# A nanobody on the helices of a HEAT repeat protein

The starting design was a 117-residue nanobody (VHH) set against a HEAT repeat domain-containing protein from Bacteroidales, possibly just one domain of it. All structures and binding outcomes described here were computed rather than measured.

Target sequence: MIHQLNHRLSQSDIHELCALTQGGRNNSLKEKLYQLTLDDDRRVAVNALWTFTHFATADNEWLYAKHDQLIDRCLKEEDATKLRLMLNLLLRQPYTEEDIRTDFIDYCLMRLTDPKSPCAVRAQCIKLAYEQMKYWPELLNELRQTLEMISCEPLSPGLRSAWRQVMKKV

Starting nanobody: EVQLVESGGGLVQPGGSLRLSCAASGGTISGSLVGWFRQAPGKEREFVAAIFVSDSSTAYADSVKGRFTISADNSKNTAYLQMNSLKPEDTAVYYCAKFDFRGSFDWGQGTLVTVSS

Computed backbone of the complex, before any changes:
């Protein structure tokens, strides 16, 4: 081992690692993998998070119980890679009216308007803001106005794609 | 560099048992995720079983639950797969793999299991 904090597993490695940790009755392994996402060694935490982002839909349902904890972690996370990976996990969660977190909405609005945030994080926050706000017309109006504010920026292709997708819905 | 050597494969009748071993050298299995995969001719490699060696947490493919048991012995630096009630569809080359979440993924070369009358 080899490379420091930026080392990533290959896609083949991630596929095999997902195979080792998934399975309908393998919740003890999933819990251990989740604890590894909190590991002090950044390489361990990043690789564990990256593994979860590749879970099949049926196995990803195990993470639904971690929804609020993942939000709490995102609000305090300073590592850009861990943040991006956790936001990916949150994008794969279902959102109902009861799942609203106003602190997370405020966070997403702050990040999507911050040009210093990585473009991937901004794009994720656009989508997550929508998922949080979609049941309340007054919140959707606020989101539309916020998205209009950033429309004059030279947005990267991925960020512009997320912007367009959500603007169609608000 | 970690090396994994599988052993214990062979020919067995349906309903029989075999115990596979995966001996590690050049590194410890302690703190690792160790797993078994298998590949039948003309098919994709598929997951069989895994163990987190540190706390003995395990996972199994649905097709082998109740019949196969994965275990590890830290003192021998070896993981095991006990295969009971073997069926012809269990015929495959069985591979051991070891993963250290610091980024190391190591594979053995495989051991053949044939289940036939």
């Amino acid at each position: 081992m080899i490379h420091q904090l930026n080392h990533r597993l290959s896609q083949s490695d991630i596929h095999e690692l997902c195979a080792l940790t998934q399975g309908g009755r393998n919740n003890s392994l999933k819990e251990k993998l989740y604890q590894l996402t909190l590991d002090d060694d950044r390489r361990v935490a990043v690789n564990a998070l990256w593994t979860f982002t590749h879970f099949a839909t049926a196995d990803n349902e195990w993470l639904y119980a971690k929804h609020d904890q993942l939000i709490d972690r995102c609000l305090k996370e300073e590592d850009a890679t861990k943040l991006r990976l956790m936001l990916n996990l949150l994008l794969r969660q279902p959102y109902t009216e009861e799942d609203i977190r106003t602190d997370f909405i405020d966070y997403c609005l702050m990040r999507l308007t911050d040009p210093k945030s990585p473009c991937a994080v901004r794009a994720q926050c656009i989508k997550l803001a929508y998922e949080q706000m979609k049941y309340w017309p007054e919140l959707l109006n606020e989101l539309r106005q916020t998205l209009e504010m950033i429309s004059c920026e030279p947005l990267s292709p991925g960020l512009r794609s997320a912007w367009r997708q959500v603007m169609k819905k608000v | 560099e970690v090396q994994l050597v599988e052993s214990g494969g062979g020919l067995v009748q349906p309903g029989g048992s075999l115990r596979l071993s995966c001996a590690a050298s050049g590194g410890t299995i302690s703190g690792s995720l160790v797993g078994w995969f298998r590949q039948a001719p003309g098919k994709e490699r598929e997951f069989v079983a895994a163990i987190f060696v540190s706390d003995s947490s395990t996972a199994y493919a649905d097709s082998v639950k109740g019949r196969f048991t994965i275990s590890a012995d830290n003192s021998k630096n070896t993981a095991y797969l006990q295969m009971n009630s073997l069926k012809p569809e269990d015929t495959a080359v069985y591979y051991c793999a070891k993963f250290d979440f610091r980024g190391s993924f190591d594979w053995g070369q495989g051991t053949l299991v044939t289940v036939s009358s």

Numbering runs sequentially along each chain and follows no antibody scheme. The nanobody's framework residues Phe37, Phe47 and Trp107, together with Phe105 of CDR3, lay over the target helix bearing Glu16 and Leu20, while framework Arg45 formed a salt bridge with that glutamate. CDR2 sat against target Leu29 and Lys32, and Phe101 of CDR3 reached between helices. Each mutant was built on the best design so far, called the template, and compared with it.

## CDR3 and CDR2 on the helical face

The first mutant was Phe101Trp + Phe105Ile. Phe101 had packed against target Leu17, Leu33, Leu36, Val44, Asn47 and Ala48, with a backbone hydrogen bond to Asn47, and Phe105 had covered target Asp13, Glu16, Leu17 and Leu20. All told, this variant was predicted to bind more weakly. It could not be placed reliably on the target. Tryptophan may have been too large for the mostly hydrophobic pocket, though the isoleucine could have contributed.

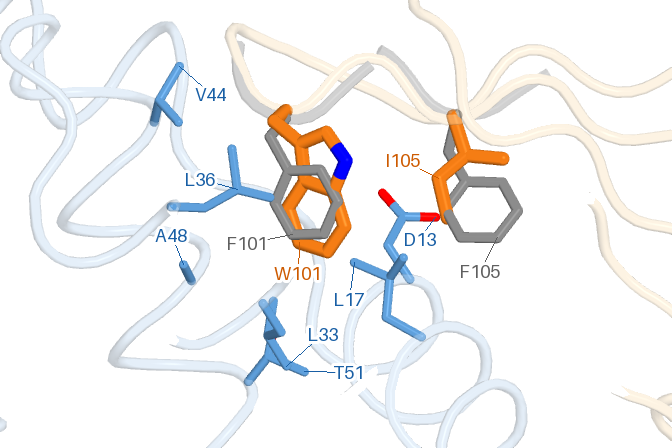
Phe101Trp + Phe105Ile near target Leu17, Leu33, Leu36 and Val44, with old side chains in gray, new ones in orange and target residues in blue. Each close-up shows one of several predicted models, with close polar atoms joined by dashes; some don't hold up in repeat predictions, and the text doesn't count them.

In Phe52Leu + Ser104Asn, the phenylalanine had rested on target Leu29, Lys32 and Leu36, whereas the serine had no lasting contact. Once these mutations were made, the modelled interaction was undermined, and no dependable binding position emerged. Leucine keeps the hydrophobicity but lacks the ring's broad face, a plausible cause that was not separated from the change at 104.

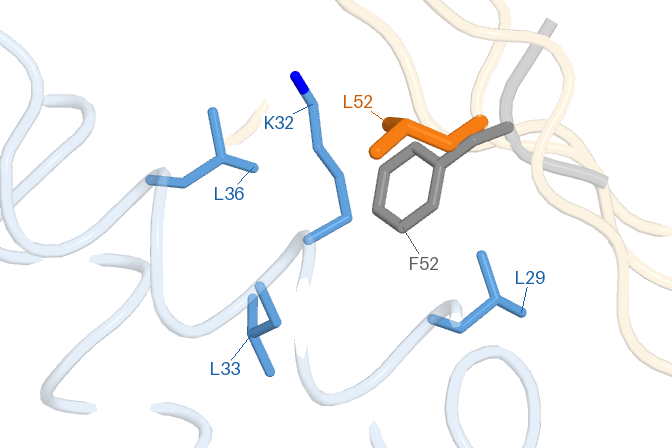
Phe52Leu beside target Leu29, Lys32, Leu33 and Leu36.

Phe52Ile + Phe105Asp replaced both the ring on target Leu29, Lys32 and Leu36 and the ring on the Glu16 helix. As a variant of the template, it was a far weaker predicted binder, with an uncertain placement. Besides removing aromatic surface, it would have put a carboxylate near target Asp13 and Glu16, where repulsion was likely.

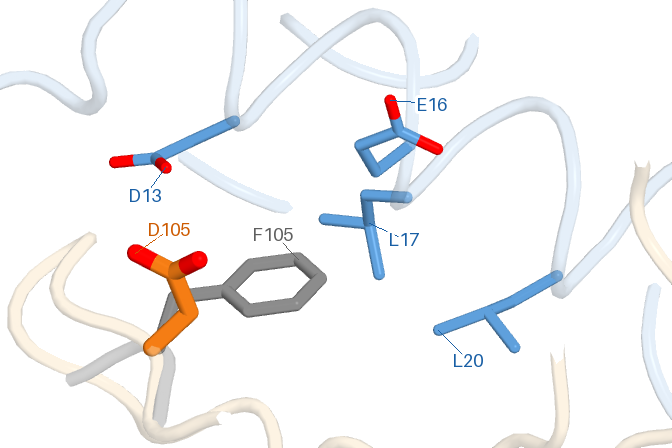
Phe105Asp, laid onto the earlier design's pose, with target Asp13, Glu16, Leu17 and Leu20.

Arg102Trp changed a residue that packed against target Arg43, close to its like charge. Overall, the variant was computed to bind much more weakly. No reliable complex was found, and the contacts did not explain why. Removing an apparent repulsion was evidently no guarantee of a gain.

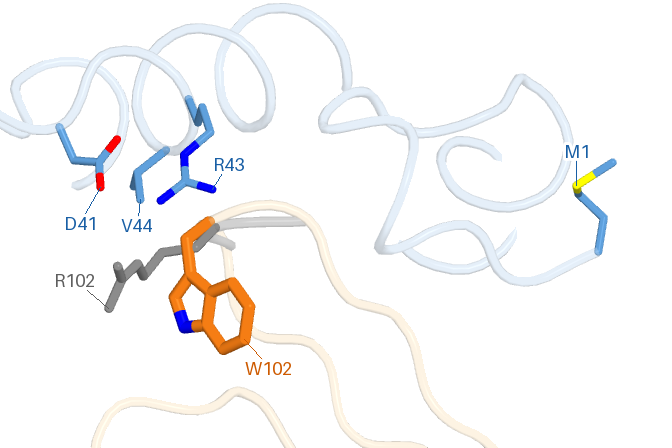
Arg102Trp near target Asp41, Arg43 and Val44.

Gly35Glu + Arg102His altered the same neighbor of target Arg43, along with a CDR1 glycine that grazed target Leu20. With both in place, the predicted interaction was severely undermined and the binding position unresolved. Burying a charge beside the leucine could have been costly, as could losing the arginine.

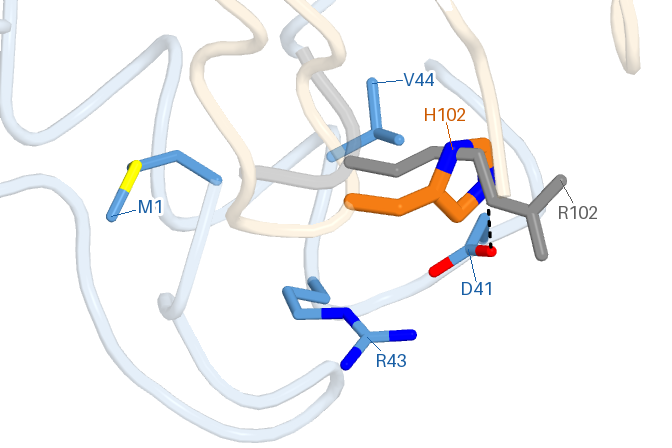
Arg102His near target Asp41, Arg43 and Val44.

## The CDR2 strand and the flanks of CDR3

In Thr58Ala + Phe105Val, the threonine had only brushed target Asn26, Ser28 and Leu29, while the phenylalanine had spanned target Asp13, Glu16, Leu17 and Leu20. This mutant was a stronger predicted binder and became the template. Ala58 remained marginal, and Val105 packed only against Asp13. The nanobody's Phe99 gave up target Leu9 and took over Glu16 and Leu20, while Phe37 lost target Ala19. Phe99 apparently compensated for the missing ring, but neither mutation could be credited alone.

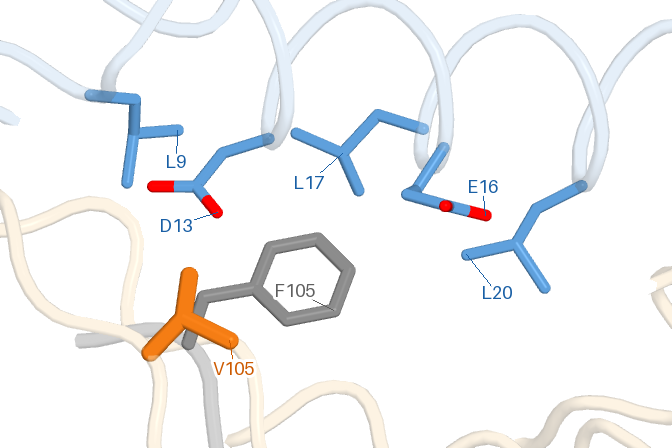
Phe105Val with target Leu9, Asp13, Glu16, Leu17 and Leu20.

Asp100Asn removed the charge from a CDR3 residue that scarcely met target Leu9. All told, it was expected to bind far more weakly, and it had no trustworthy placement. So faint a contact could not account for this. The aspartate may have helped to hold the loop in shape.

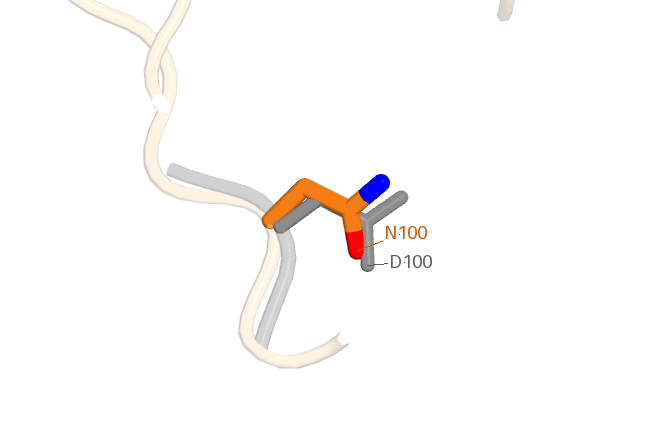
Asp100Asn, with no target residue close enough to be drawn.

Ser57Thr added a methyl group to a residue that, in this template, lightly touched target Ser28 and Leu29. Once it was made, the modelled interaction was strengthened, and the mutation was carried forward. Thr57 packed against both residues and target Lys32. Nearby, Ala58 gained a backbone hydrogen bond to target Asn26, and Ala59 reached target Gly23. Threonine favors extended backbones, so it probably steadied the strand while filling a small gap.

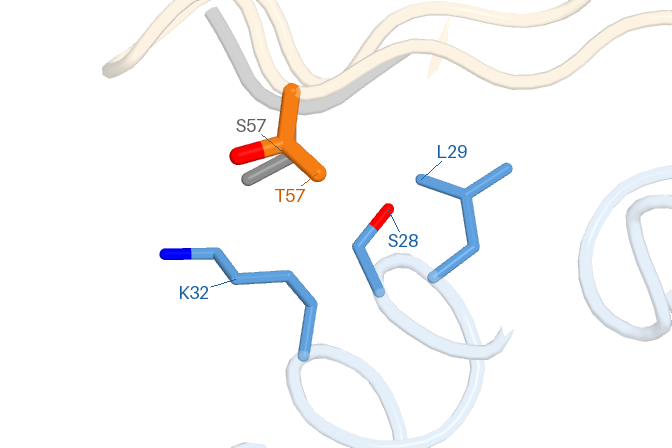
Ser57Thr against target Ser28, Leu29 and Lys32.

Gly35Val + Gly103Asn gave side chains to glycines with only glancing contacts, the former to target Leu20 and the latter to target Asn6, Leu9 and Asn47. The result was a much weaker predicted binder than the template. Val35 made no stable contact, and Asn103 only skimmed target Leu9 and Arg43. Although Arg102 gained a salt bridge to target Asp41 and packing on Val44, the nanobody's Leu33 and Phe37 came off target Leu20, and Phe47 off Gly23. Valine may have crowded the Leu20 patch, though either mutation could have been responsible.

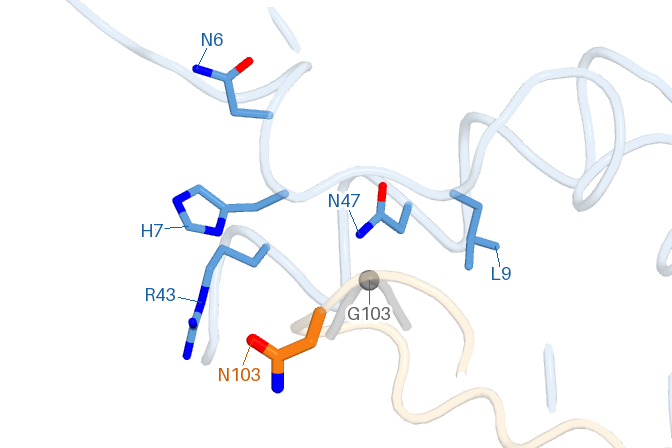
Gly103Asn near target Asn6, Leu9, Arg43 and Asn47.

Phe99Val + Val105Phe exchanged a ring lying on target Glu16, Leu17 and Leu20 with a valine packed only on target Asp13. Taken together, the pair was predicted to bind far more strongly, and it became the template. Phe105 recovered its original contacts, Val99 packed against target Leu9 and Leu17, Phe101 also reached Leu9, and Phe37 regained target Ala19. The two positions seemed to share space, with the best fit coming from a ring at 105 and a smaller residue at 99.

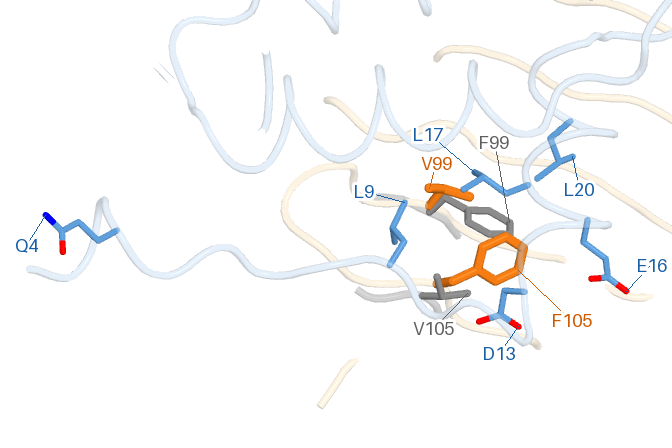
Phe99Val + Val105Phe with target Leu9, Asp13, Glu16, Leu17 and Leu20.

## The borders of the interface

Ala58Gln + Gly103Tyr changed the alanine whose backbone bonded to target Asn26 and the glycine that skirted target His7, Arg8, Leu9 and Asn47. With these mutations, the computed interaction was undermined. Both new side chains made only faint contacts, and the Asn26 bond disappeared. Val99 and Phe101 left target Leu9, and Arg45 lost its salt bridge to target Glu16. The added bulk seems to have disturbed the seating without adding useful packing.

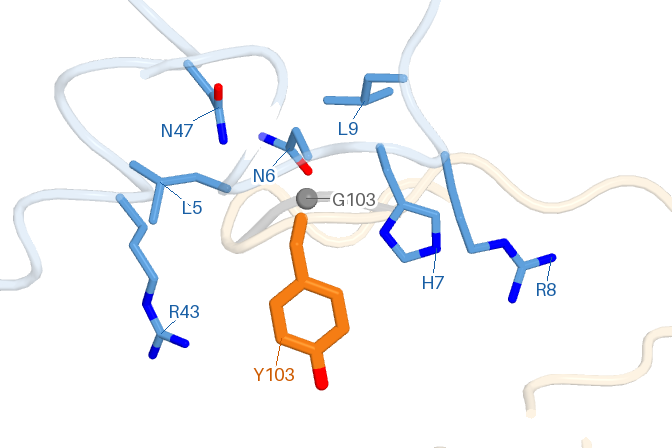
Gly103Tyr near target Asn6, Arg8, Leu9 and Arg43.

Phe52Tyr added a hydroxyl to the ring on target Leu29, Lys32 and Leu36. As a variant of the template, it was a far weaker binder in the prediction. The nanobody shifted, and Tyr52 instead met target Pro115, Cys152 and Glu153, hydrogen bonding to the last. Framework contacts with target Glu16, Ala19 and Gly23 were lost. The original site probably had no room or partner for a hydroxyl.

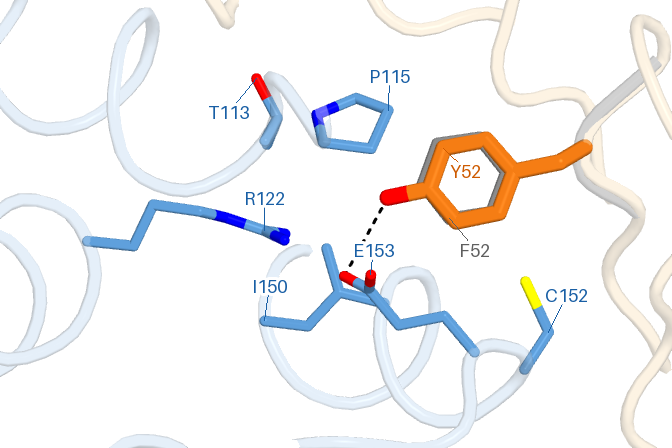
Phe52Tyr, with the old binder laid onto the new pose, near target Pro115, Cys152 and Glu153.

Gly103Glu changed only the glycine at the edge of target His7, Arg8, Leu9 and Asn47. On balance, it was expected to bind more weakly. Glu103 formed backbone-to-backbone hydrogen bonds with target Arg8 and Leu9, and Arg102 reached target Val44, but Val99 and Phe101 again lost Leu9. The new bonds apparently did not repay the lost packing. Every mutant with a side chain here fared worse, suggesting that the loop needed glycine's small size or flexibility.

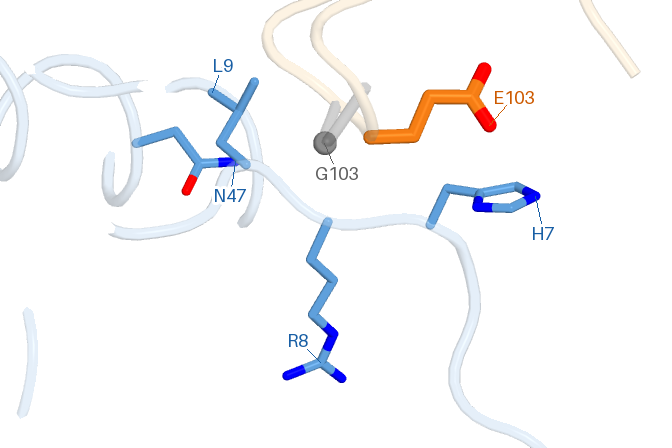
Gly103Glu beside target His7, Arg8, Leu9 and Asn47.

Ala59Tyr enlarged a residue nestled against target Gly23, Asn26 and Leu29. Once it was made, the predicted interaction was greatly undermined. Tyr59 packed on target Gly23, Asn27 and Leu29 and hydrogen bonded to the backbone of Gly24. However, Phe37, Phe47 and Ala50 lost target Glu16, Ala19 and Leu20, respectively. The ring probably acted as a wedge, lifting the nanobody from that helix.

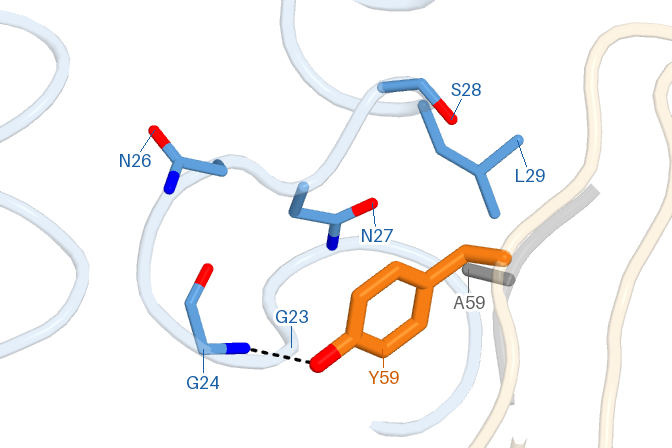
Ala59Tyr with target Gly23, Gly24, Asn26, Asn27 and Leu29.

Thr57Tyr + Ala58Pro replaced the threonine on target Ser28, Leu29 and Lys32 and the alanine bonded to target Asn26. This was a much weaker modelled binder than the template. Tyr57 kept Ser28 and Lys32 but not Leu29, and the Asn26 bond vanished. Ala59 lost target Gly23, and even the distant Val99 and Phe101 lost target Leu9. Proline restricts the backbone and lacks an amide hydrogen, so it may have distorted the strand, though tyrosine's bulk could also have mattered.

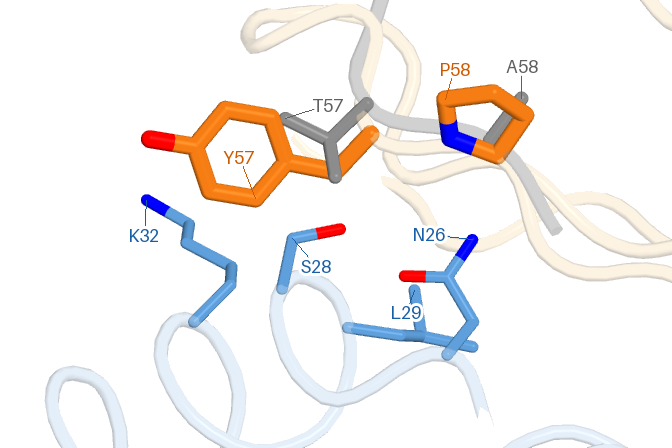
Thr57Tyr + Ala58Pro beside target Asn26, Ser28, Leu29 and Lys32.

## The patch around target Leu20

In Ala50Asp + Phe105Arg, both original residues had packed against target Leu20, with Phe105 also covering target Asp13, Glu16 and Leu17. All told, the variant was predicted to bind far more weakly, and no convincing complex emerged. Arginine might have paired with the target's acidic residues, but placing charges against the leucines likely cost more.

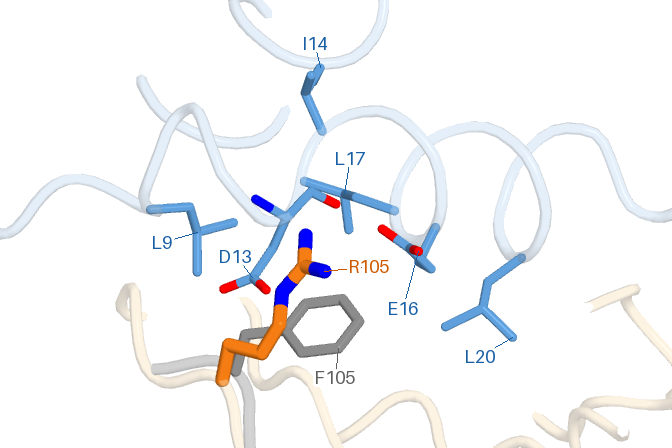
Phe105Arg, laid onto the earlier design's pose, with target Asp13, Glu16, Leu17 and Leu20.

## What the target wanted

The best design carried Ser57Thr + Thr58Ala + Phe99Val, with position 105 back at phenylalanine. Its interface was modelled with confidence, and it was predicted to bind far more strongly than the starting design.

Final nanobody: EVQLVESGGGLVQPGGSLRLSCAASGGTISGSLVGWFRQAPGKEREFVAAIFVSDSTAAYADSVKGRFTISADNSKNTAYLQMNSLKPEDTAVYYCAKVDFRGSFDWGQGTLVTVSS

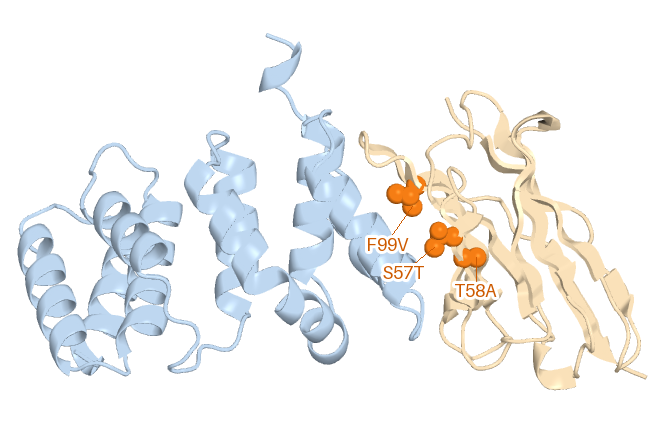
The whole final complex, with the target in pale blue, the binder in pale orange and side chains that differ from the start as orange spheres.

The predictions favored a hydrophobic center built on phenylalanines: Phe101 between the target's helices, Phe52 on target Leu29, Lys32 and Leu36, and Phe105 with framework Phe37 and Phe47 around target Leu20. Small residues suited the spaces beside them, namely Val99 against target Leu9 and Leu17, Ala50 against Leu20, and Thr57, Ala58 and Ala59 along the stretch from target Gly23 to Lys32. At the rim, the nanobody's Arg45, Asp55 and Asp62 formed salt bridges with target Glu16, Lys32 and Arg25, respectively, although none was tested by mutation.

The predictions also favored keeping Asp100, Arg102, Gly103 and, on less direct evidence, Gly35, however unpromising their contacts looked. They argued against charges on the Leu20 patch, a hydroxyl on the ring at 52, bulk at positions 57 to 59, and new polar bonds gained at the expense of hydrophobic packing.